A binder for this site has to cover a long, mostly helical surface on which aliphatic and aromatic side chains lie among polar and charged ones. The chemical problem is to shield the nonpolar groups from water without stranding their polar neighbors. The target is an ESAT-6-like protein from Amycolatopsis, and the design is a 68-residue minibinder that meets it with two helices.

Target sequence: MNSGDHFKIVYEAMNTAGRDIQNTATQIGQAAEDQVARMRNTIGAGWGGNNAEEMGQQFALMQKRTGYHVDGMNQSGRDYDSVCNIGQTCESRVSNIVNS

Starting binder: MSKKQLSKKKAKKKKKKFLLRVVRRLKKRGKRTLKFIKETYGDSDQPISLAKKVVRAFERILDAIEKV

This is the structural model for those sequences.
């Protein structure tokens, strides 16, 4: 139990952080979409022709790249969950063997 | 120190090293995202504030692991 107790705090911190990272990634995606929408409205309202189309393409690239980063953060959160689940499962299985 | 106690100490050190390696790699990914957000959306916007929060979460976990 002593080694399990030392790592229990770490696993709990990792589980909490994993959820926080995923929630924060969603918020980053939403905030970035809102900001791009504001930029589109500002540019589109005052611009026309080829410049407006090129700026639209740049905003689409920004959104795509932001999406890749948001996806990476979500995966990082899930990686924490996977590592914690494996570690906690190993601790539980050892405990069950000793107590049987 | 008994052989059993030495084996437990070695296993703890090995698990700690593994967790540190994983979290450091994930923090590095978080820092790349923070740099991207700064370059794309600027320093004072909501996306950058949220990205900084992610990096701090990784740092807190590293501190917790080091205390083991």
């Amino acid at each position: 139990m002593n080694s399990g107790d030392h790592f229990k705090i770490v696993y709990e911190a990792m589980n909490t952080a994993g959820r926080d990272i995923q929630n924060t990634a969603t918020q980053i995606g939403q905030a970035a979409e809102d900001q791009v929408a504001r930029m589109r409205n500002t540019i589109g309202a005052g611009w026309g022709g080829n410049n407006a189309e090129e700026m639209g393409q740049q905003f689409a690239l920004m959104q795509k790249r932001t999406g890749y980063h948001v996806d990476g953060m979500n995966q990082s959160g899930r990686d924490y969950d996977s590592v914690c689940n494996i570690g906690q499962t190993c601790e539980s299985r050892v405990s069950n063997i000793v107590n049987s | 120190m008994s052989k059993k106690q030495l084996s437990k100490k070695k296993a703890k050190k090995k698990k700690k090293k593994f967790l540190l390696r994983v979290v450091r790699r994930l923090k590095k990914r978080g820092k790349r995202t923070l740099k991207f957000i700064k370059e794309t959306y600027g320093d004072s916007d909501q996306p950058i504030s949220l990205a900084k929060k992610v990096v701090r979460a990784f740092e807190r976990i590293l501190d917790a692991i080091e205390k083991v």

All structures and binding outcomes here are computational estimates, and none has been measured. Each round makes one or more replacements in the incumbent, the best binder design so far.

## Round 1: positions 26 and 50

Leu26→Arg + Leu50→Val leaves predicted binding about the same. In helix 1, arginine keeps leucine's contacts with target Ser76 and Tyr80 and adds a salt bridge to Asp79. In helix 2, the shorter valine still reaches target Thr24, Gln27 and Ile28. The new charge pair may only repay the cost of shedding water, or the replacements may offset each other. The starting design remains the incumbent.

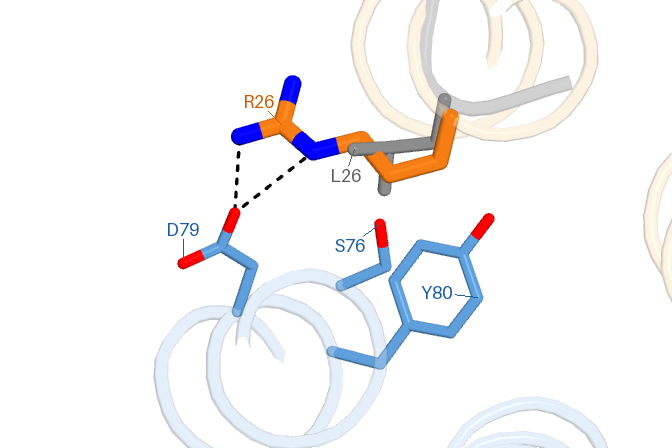
Leu26→Arg, with the old side chain in gray, the new one in orange, and target Ser76, Asp79 and Tyr80 in blue. In every panel, a dashed line is a polar contact in that particular model; some don't hold up in repeat predictions, and the text doesn't count them.

## Round 2: position 65

Ile65→Trp is expected to hurt and is not kept. Isoleucine, near the end of helix 2, rests against target Val10. The tryptophan cannot be placed reliably, so its contacts are unknown, but a rigid indole may be too large for this spot.

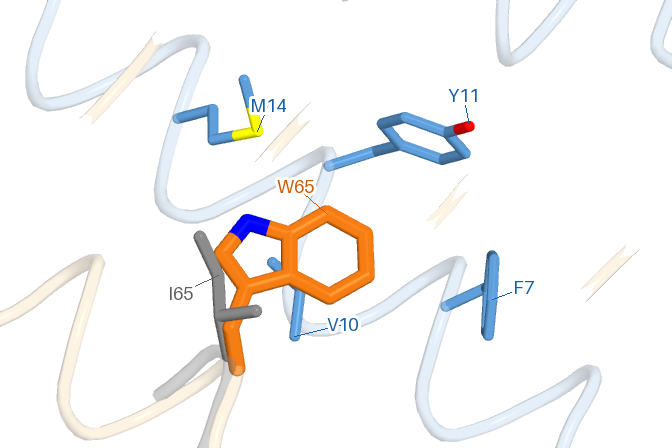
Ile65→Trp with target Phe7, Val10, Tyr11 and Met14.

## Round 3: position 61

With Ile61→Trp, predicted binding is reduced. This helix 2 isoleucine lies among target Met14, Ala17 and Tyr80, a largely nonpolar setting that suits a branched hydrocarbon. The modelled position of tryptophan is uncertain, so crowding is only a plausible explanation. Isoleucine stays.

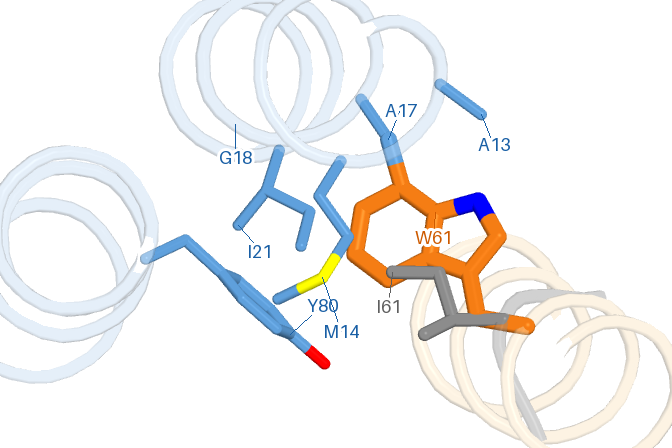
Ile61→Trp with target Ala13, Met14, Ala17, Gly18, Ile21 and Tyr80.

## Round 4: position 54

Val54→Leu makes little difference to predicted binding. Either side chain reaches from helix 2 to target Ile21, Thr24 and Met73, so the extra carbon finds no new partner. Nearby, target Met73 trades its contact with binder Thr33 for one with binder Arg29. The incumbent keeps valine.

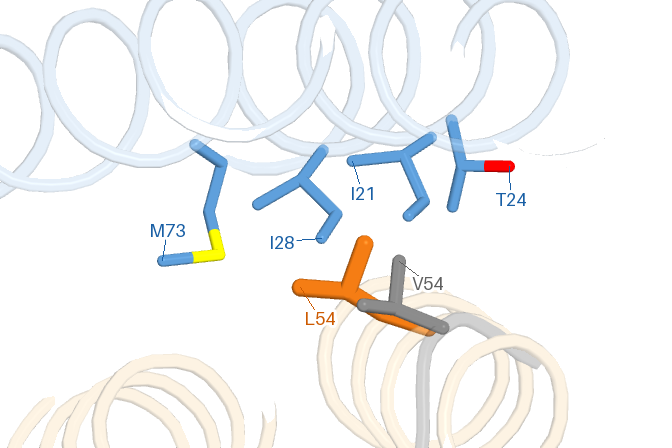
Val54→Leu with target Ile21, Thr24, Ile28 and Met73.

## Round 5: position 47

Pro47→Leu greatly improves predicted binding and gives a new incumbent. Proline, early in helix 2, touches target Ala31 and Ala32, while leucine keeps both and extends to Ile28. Burying more of this nonpolar patch is a likely source of the gain, and removing proline's backbone constraint may also let the helix settle differently.

Other contacts along the helix do shift. Binder Ala57 meets target Ile21 as binder Val54 leaves it, binder Arg60 forms a salt bridge with target Asp20, and binder Gln46 eases away from target Ala31.

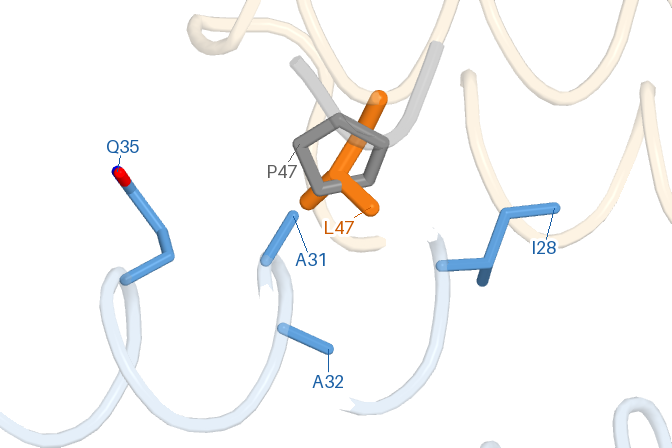
Pro47→Leu with target Ile28, Ala31, Ala32 and Gln35.

## Round 6: position 12

Lys12→Glu is expected neither to help nor to hurt, and lysine stays. Both residues lean from helix 1 against target Phe7. The contact probably uses the methylene groups they share, which would explain why reversing the charge matters so little.

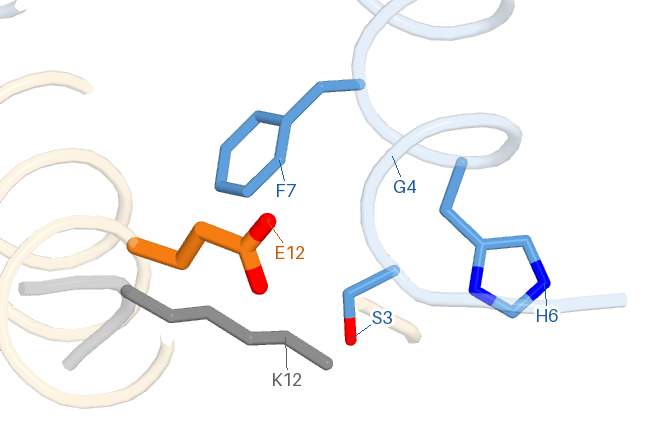
Lys12→Glu with target Ser3, Gly4, His6 and Phe7.

## Round 7: position 14

After Lys14→Ala, predicted binding is essentially unchanged. Neither residue at this helix 1 position makes a lasting contact with the target, so trimming the side chain appears to take nothing from the interface. The replacement is not carried forward.

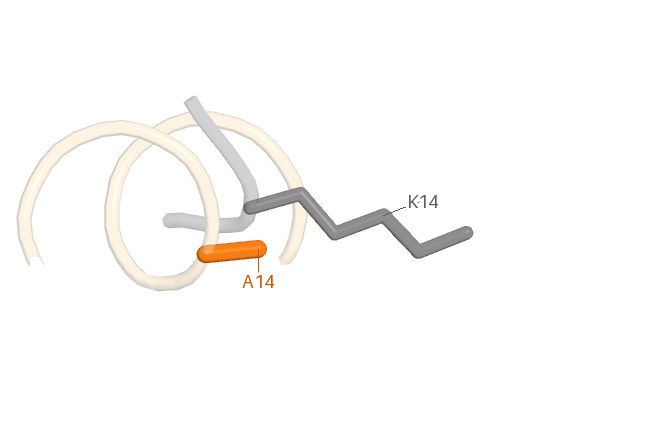
Lys14→Ala, with no target residue near enough to be drawn.

## Round 8: position 65

Ile65→Gly reduces predicted binding, so the incumbent stands. Glycine only grazes target Val10, which isoleucine covers, and a new contact between that valine and binder Val68 does not make up the loss. Glycine's flexibility may also loosen the helix end. Since tryptophan fares poorly too, the position seems to need a side chain of moderate size.

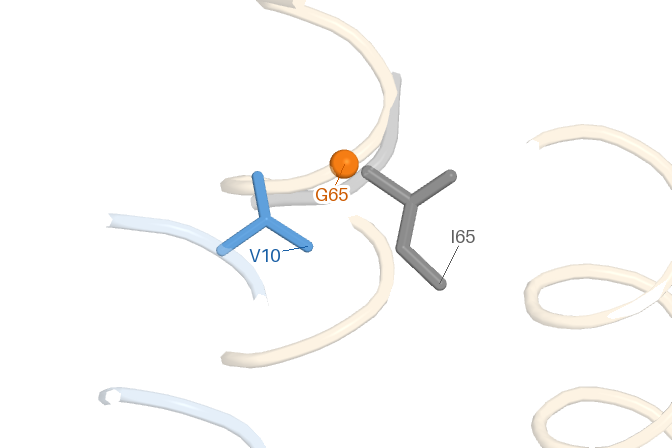
Ile65→Gly with target Val10.

## Round 9: position 46

Gln46→Glu has no appreciable effect on predicted binding and is set aside. At the start of helix 2, glutamate lies against target Ala31, which glutamine only brushes. An alanine methyl offers little surface to bury and no partner for a charge, so the closer approach is probably worth little.

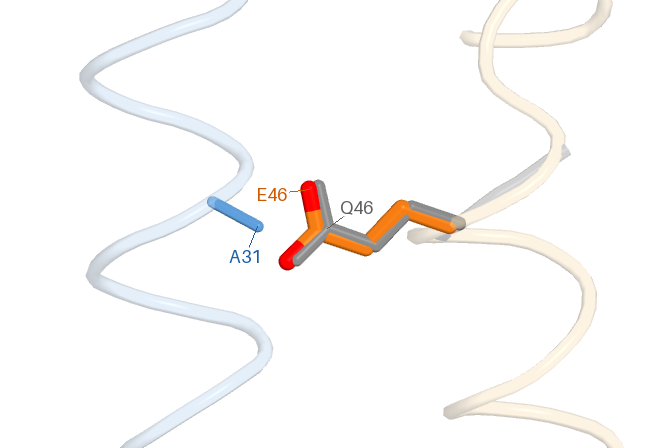
Gln46→Glu with target Ala31.

## Round 10: positions 15 and 19

Lys15→Leu + Leu19→Phe is expected to help, and both replacements enter the incumbent. The positions are a turn apart on helix 1. Binder Leu15 gives up lysine's salt bridge to target Glu91, but still touches Glu91 and Phe7 and adds Gly87. Binder Phe19 retains leucine's contacts with target Phe7 and Met14 and spreads to Val10, Tyr11, Val83 and Gly87. Elsewhere, binder Phe18 meets target Ile86, and binder Phe58 meets target Ser76.

Broader nonpolar coverage appears to outweigh the lost charge pair, although neither replacement can be credited alone.

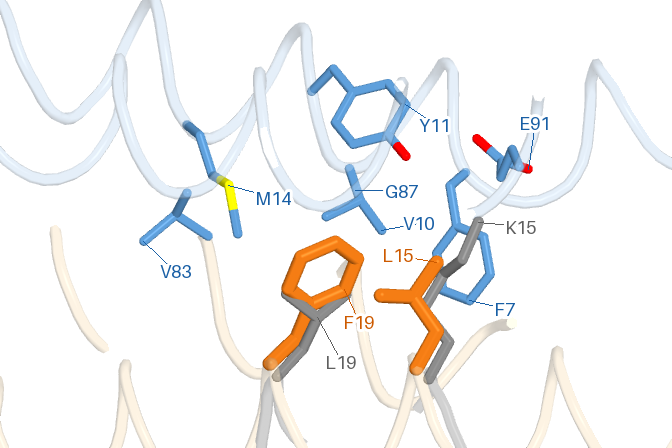
Lys15→Leu + Leu19→Phe with target Phe7, Val10, Tyr11, Met14, Val83, Gly87 and Glu91.

## Round 11: positions 8 and 58

With Lys8→Thr + Phe58→Pro, predicted binding stays about level. In helix 1, threonine scarcely reaches target Val94 and Val98, against which lysine rests. In helix 2, phenylalanine's contacts with target Ile21, Ser76 and Tyr80 dwindle to a faint touch between proline and Tyr80. Binder Val54 also leaves target Thr24, and binder Arg60 loses its salt bridge.

In return, binder Val22, Leu26 and Ile61 pick up target Val83, Asp79 and Ala13, respectively. These gains may compensate, but the contacts do not fully explain why a proline within a helix is tolerated. Neither replacement is kept.

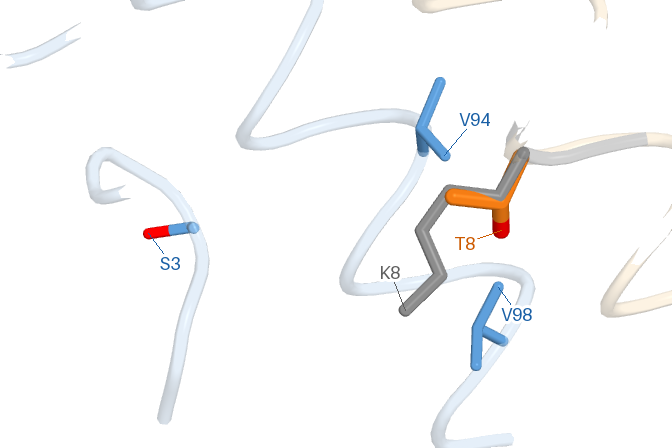
Lys8→Thr with target Ser3, Val94 and Val98.

## Round 12: position 36

Phe36→Gln is predicted to bind much like the incumbent, which stays in place. The helix 1 ring lies across target Arg65, Thr66 and His69. Glutamine still touches His69 and hydrogen-bonds to Thr66, while binder Tyr41 loses target Val36. On this polar stretch, a hydrogen bond may be a fair exchange for aromatic surface.

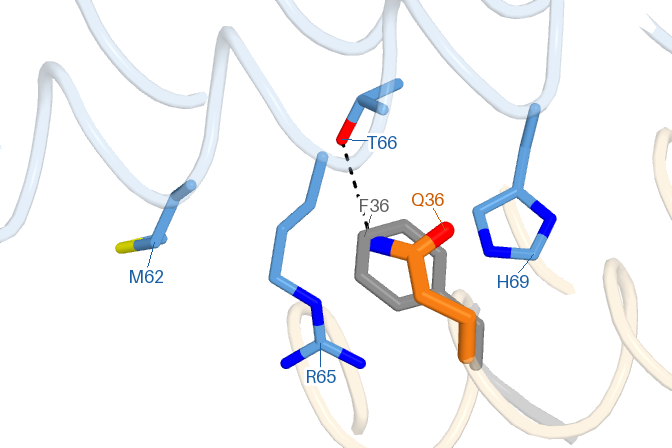
Phe36→Gln with target Met62, Arg65, Thr66 and His69.

## Round 13: position 12

Lys12→Glu, now made alongside binder Leu15 and Phe19, again leaves predicted binding about unchanged. Here lysine touches target His6 and Phe7 and hydrogen-bonds to His6. Glutamate keeps Phe7 and bonds to target Ser3 instead, but comes near the like charge of target Glu91. Binder Leu15 loses target Glu91, and binder Lys16 loses target Phe7. The contacts alone do not show why these drawbacks cost so little. Lysine is retained.

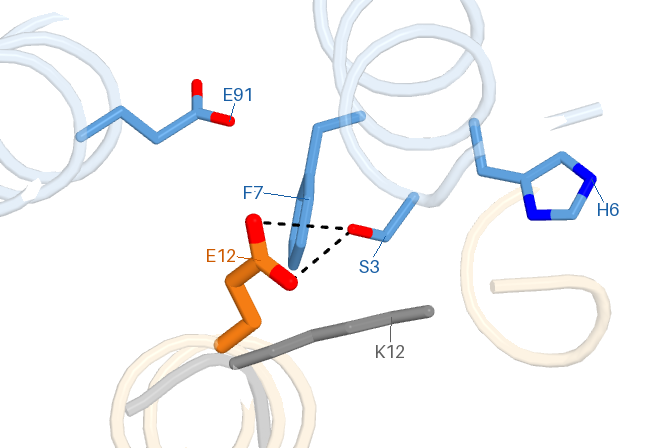
Lys12→Glu with target Ser3, His6, Phe7 and Glu91.

## Round 14: position 60

Arg60→Tyr brings no clear change in predicted binding and is not adopted. Arginine's salt bridge from helix 2 to target Asp20 gives way to a tyrosine contact with target Ala13, and binder Leu15 slips off target Glu91. Binder Lys53 takes over the pairing with Asp20, which may be why arginine is dispensable.

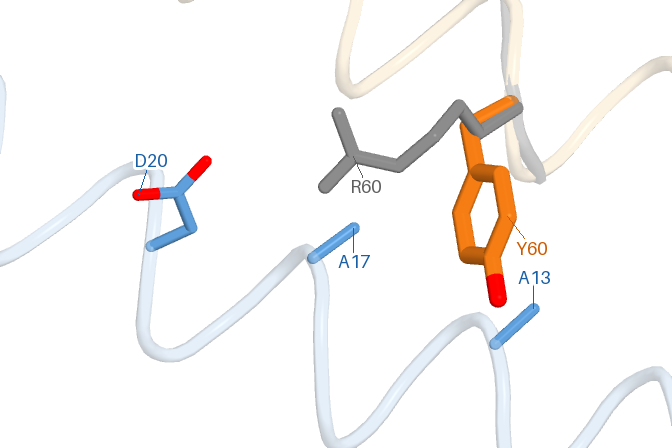
Arg60→Tyr with target Ala13, Ala17 and Asp20.

## Round 15: position 18

Phe18→Val is expected to hurt. Phenylalanine reaches from helix 1 to target Ile86, whereas valine finds no stable partner. Binder Phe19, Tyr41 and Phe58 also lose target Met14, Val36 and Ser76, respectively. The ring may therefore help seat the binder as well as cover a nonpolar residue, and it stays.

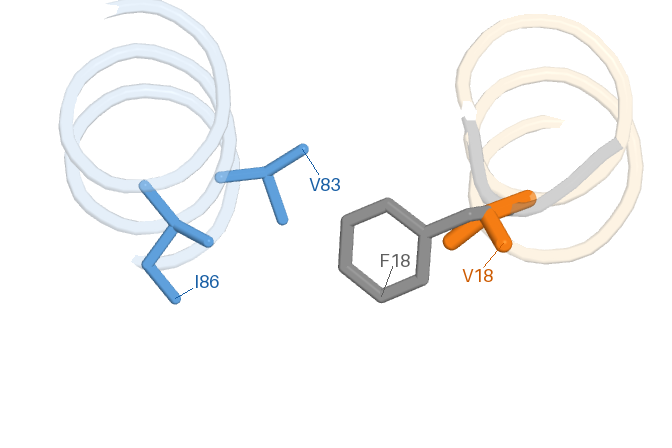
Phe18→Val with target Val83 and Ile86.

## Round 16: position 8

For Lys8→His, predicted binding holds steady. Histidine's ring rests on target Val94 and Val98, as lysine's hydrocarbon stem does. Together with the paired threonine replacement in round 11, this suggests a permissive position early in helix 1. The incumbent is unchanged.

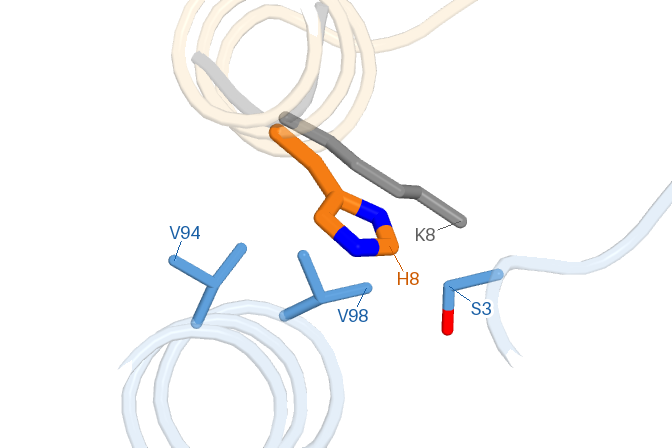
Lys8→His with target Ser3, Val94 and Val98.

## Round 17: position 58

Phe58→His improves predicted binding and is carried forward. Histidine preserves the helix 2 contacts with target Ile21 and Tyr80, lets go of Ser76 and adds a hydrogen bond to Tyr80. Binder Phe18 and Val22 also gain target Val83, and binder Arg60 gains target Ala17.

A tyrosine presents both a ring and a hydroxyl, and histidine can pack against one while hydrogen-bonding to the other. That polar match may matter more than bulk, which would also fit the tolerance of proline in round 11.

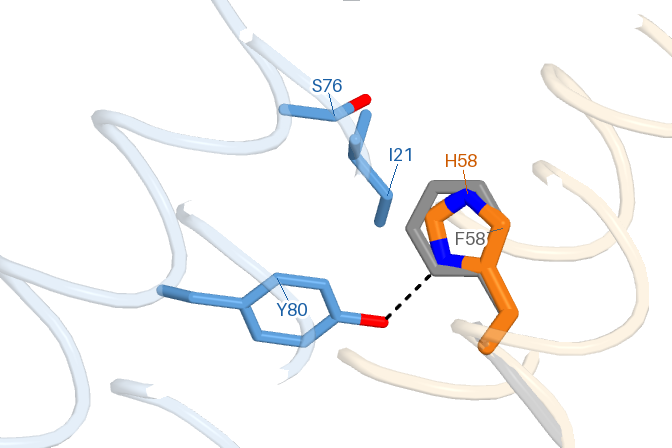
Phe58→His with target Ile21, Ser76 and Tyr80.

## Round 18: positions 44 and 46

Ser44→Gln + Gln46→Val is expected to be roughly neutral. In the loop between the binder's helices, glutamine makes fuller contact with target Gln35 than serine does. Binder Val46, like the glutamine it replaces, only skims target Ala31. Both positions seem peripheral, and neither replacement is kept.

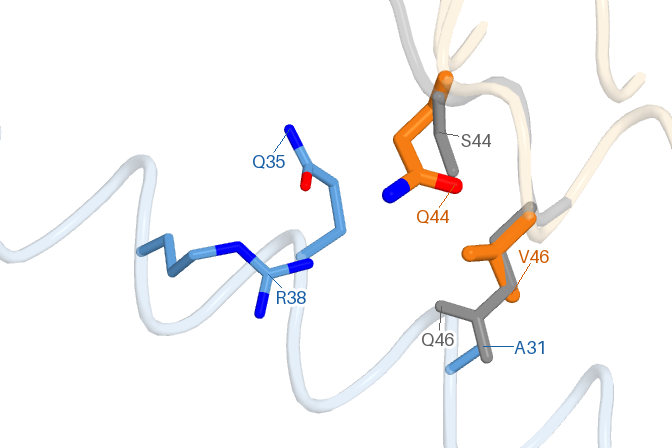
Ser44→Gln + Gln46→Val with target Ala31, Gln35 and Arg38.

## The overall best design

The incumbent from round 17 is the best of the series. It carries Lys15→Leu + Leu19→Phe + Pro47→Leu + Phe58→His. Its predicted binding is greatly improved over the start, and its interface is modelled with confidence.

Final binder: MSKKQLSKKKAKKKLKKFFLRVVRRLKKRGKRTLKFIKETYGDSDQLISLAKKVVRAHERILDAIEKV

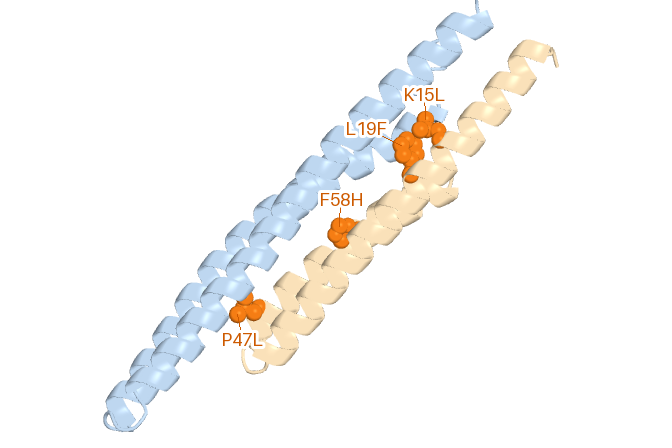
The final complex, with the target in pale blue, the binder in pale orange and the side chains that differ from the start as orange spheres.

## What this target wants from a binder

The predictions favor well-fitted nonpolar side chains on both binder helices. On helix 2, that means leucine at 47 to reach target Ile28, and medium-sized aliphatic residues such as isoleucine at 61 and 65 to cover target Met14 and Val10. On helix 1, they favor Leu15 and Phe19 together over the surface around target Phe7 and Gly87, with Phe18 extending to target Val83 and Ile86. At binder position 58, the preference is histidine, a ring that can hydrogen-bond to target Tyr80.

Binder positions 8, 12, 14, 36, 46, 54 and 60 tolerate the replacements tried, and an added salt bridge or peripheral contact does not guarantee a predicted gain. The predictions argue against tryptophan at 61 or 65, glycine at 65, and shortening Phe18 to valine.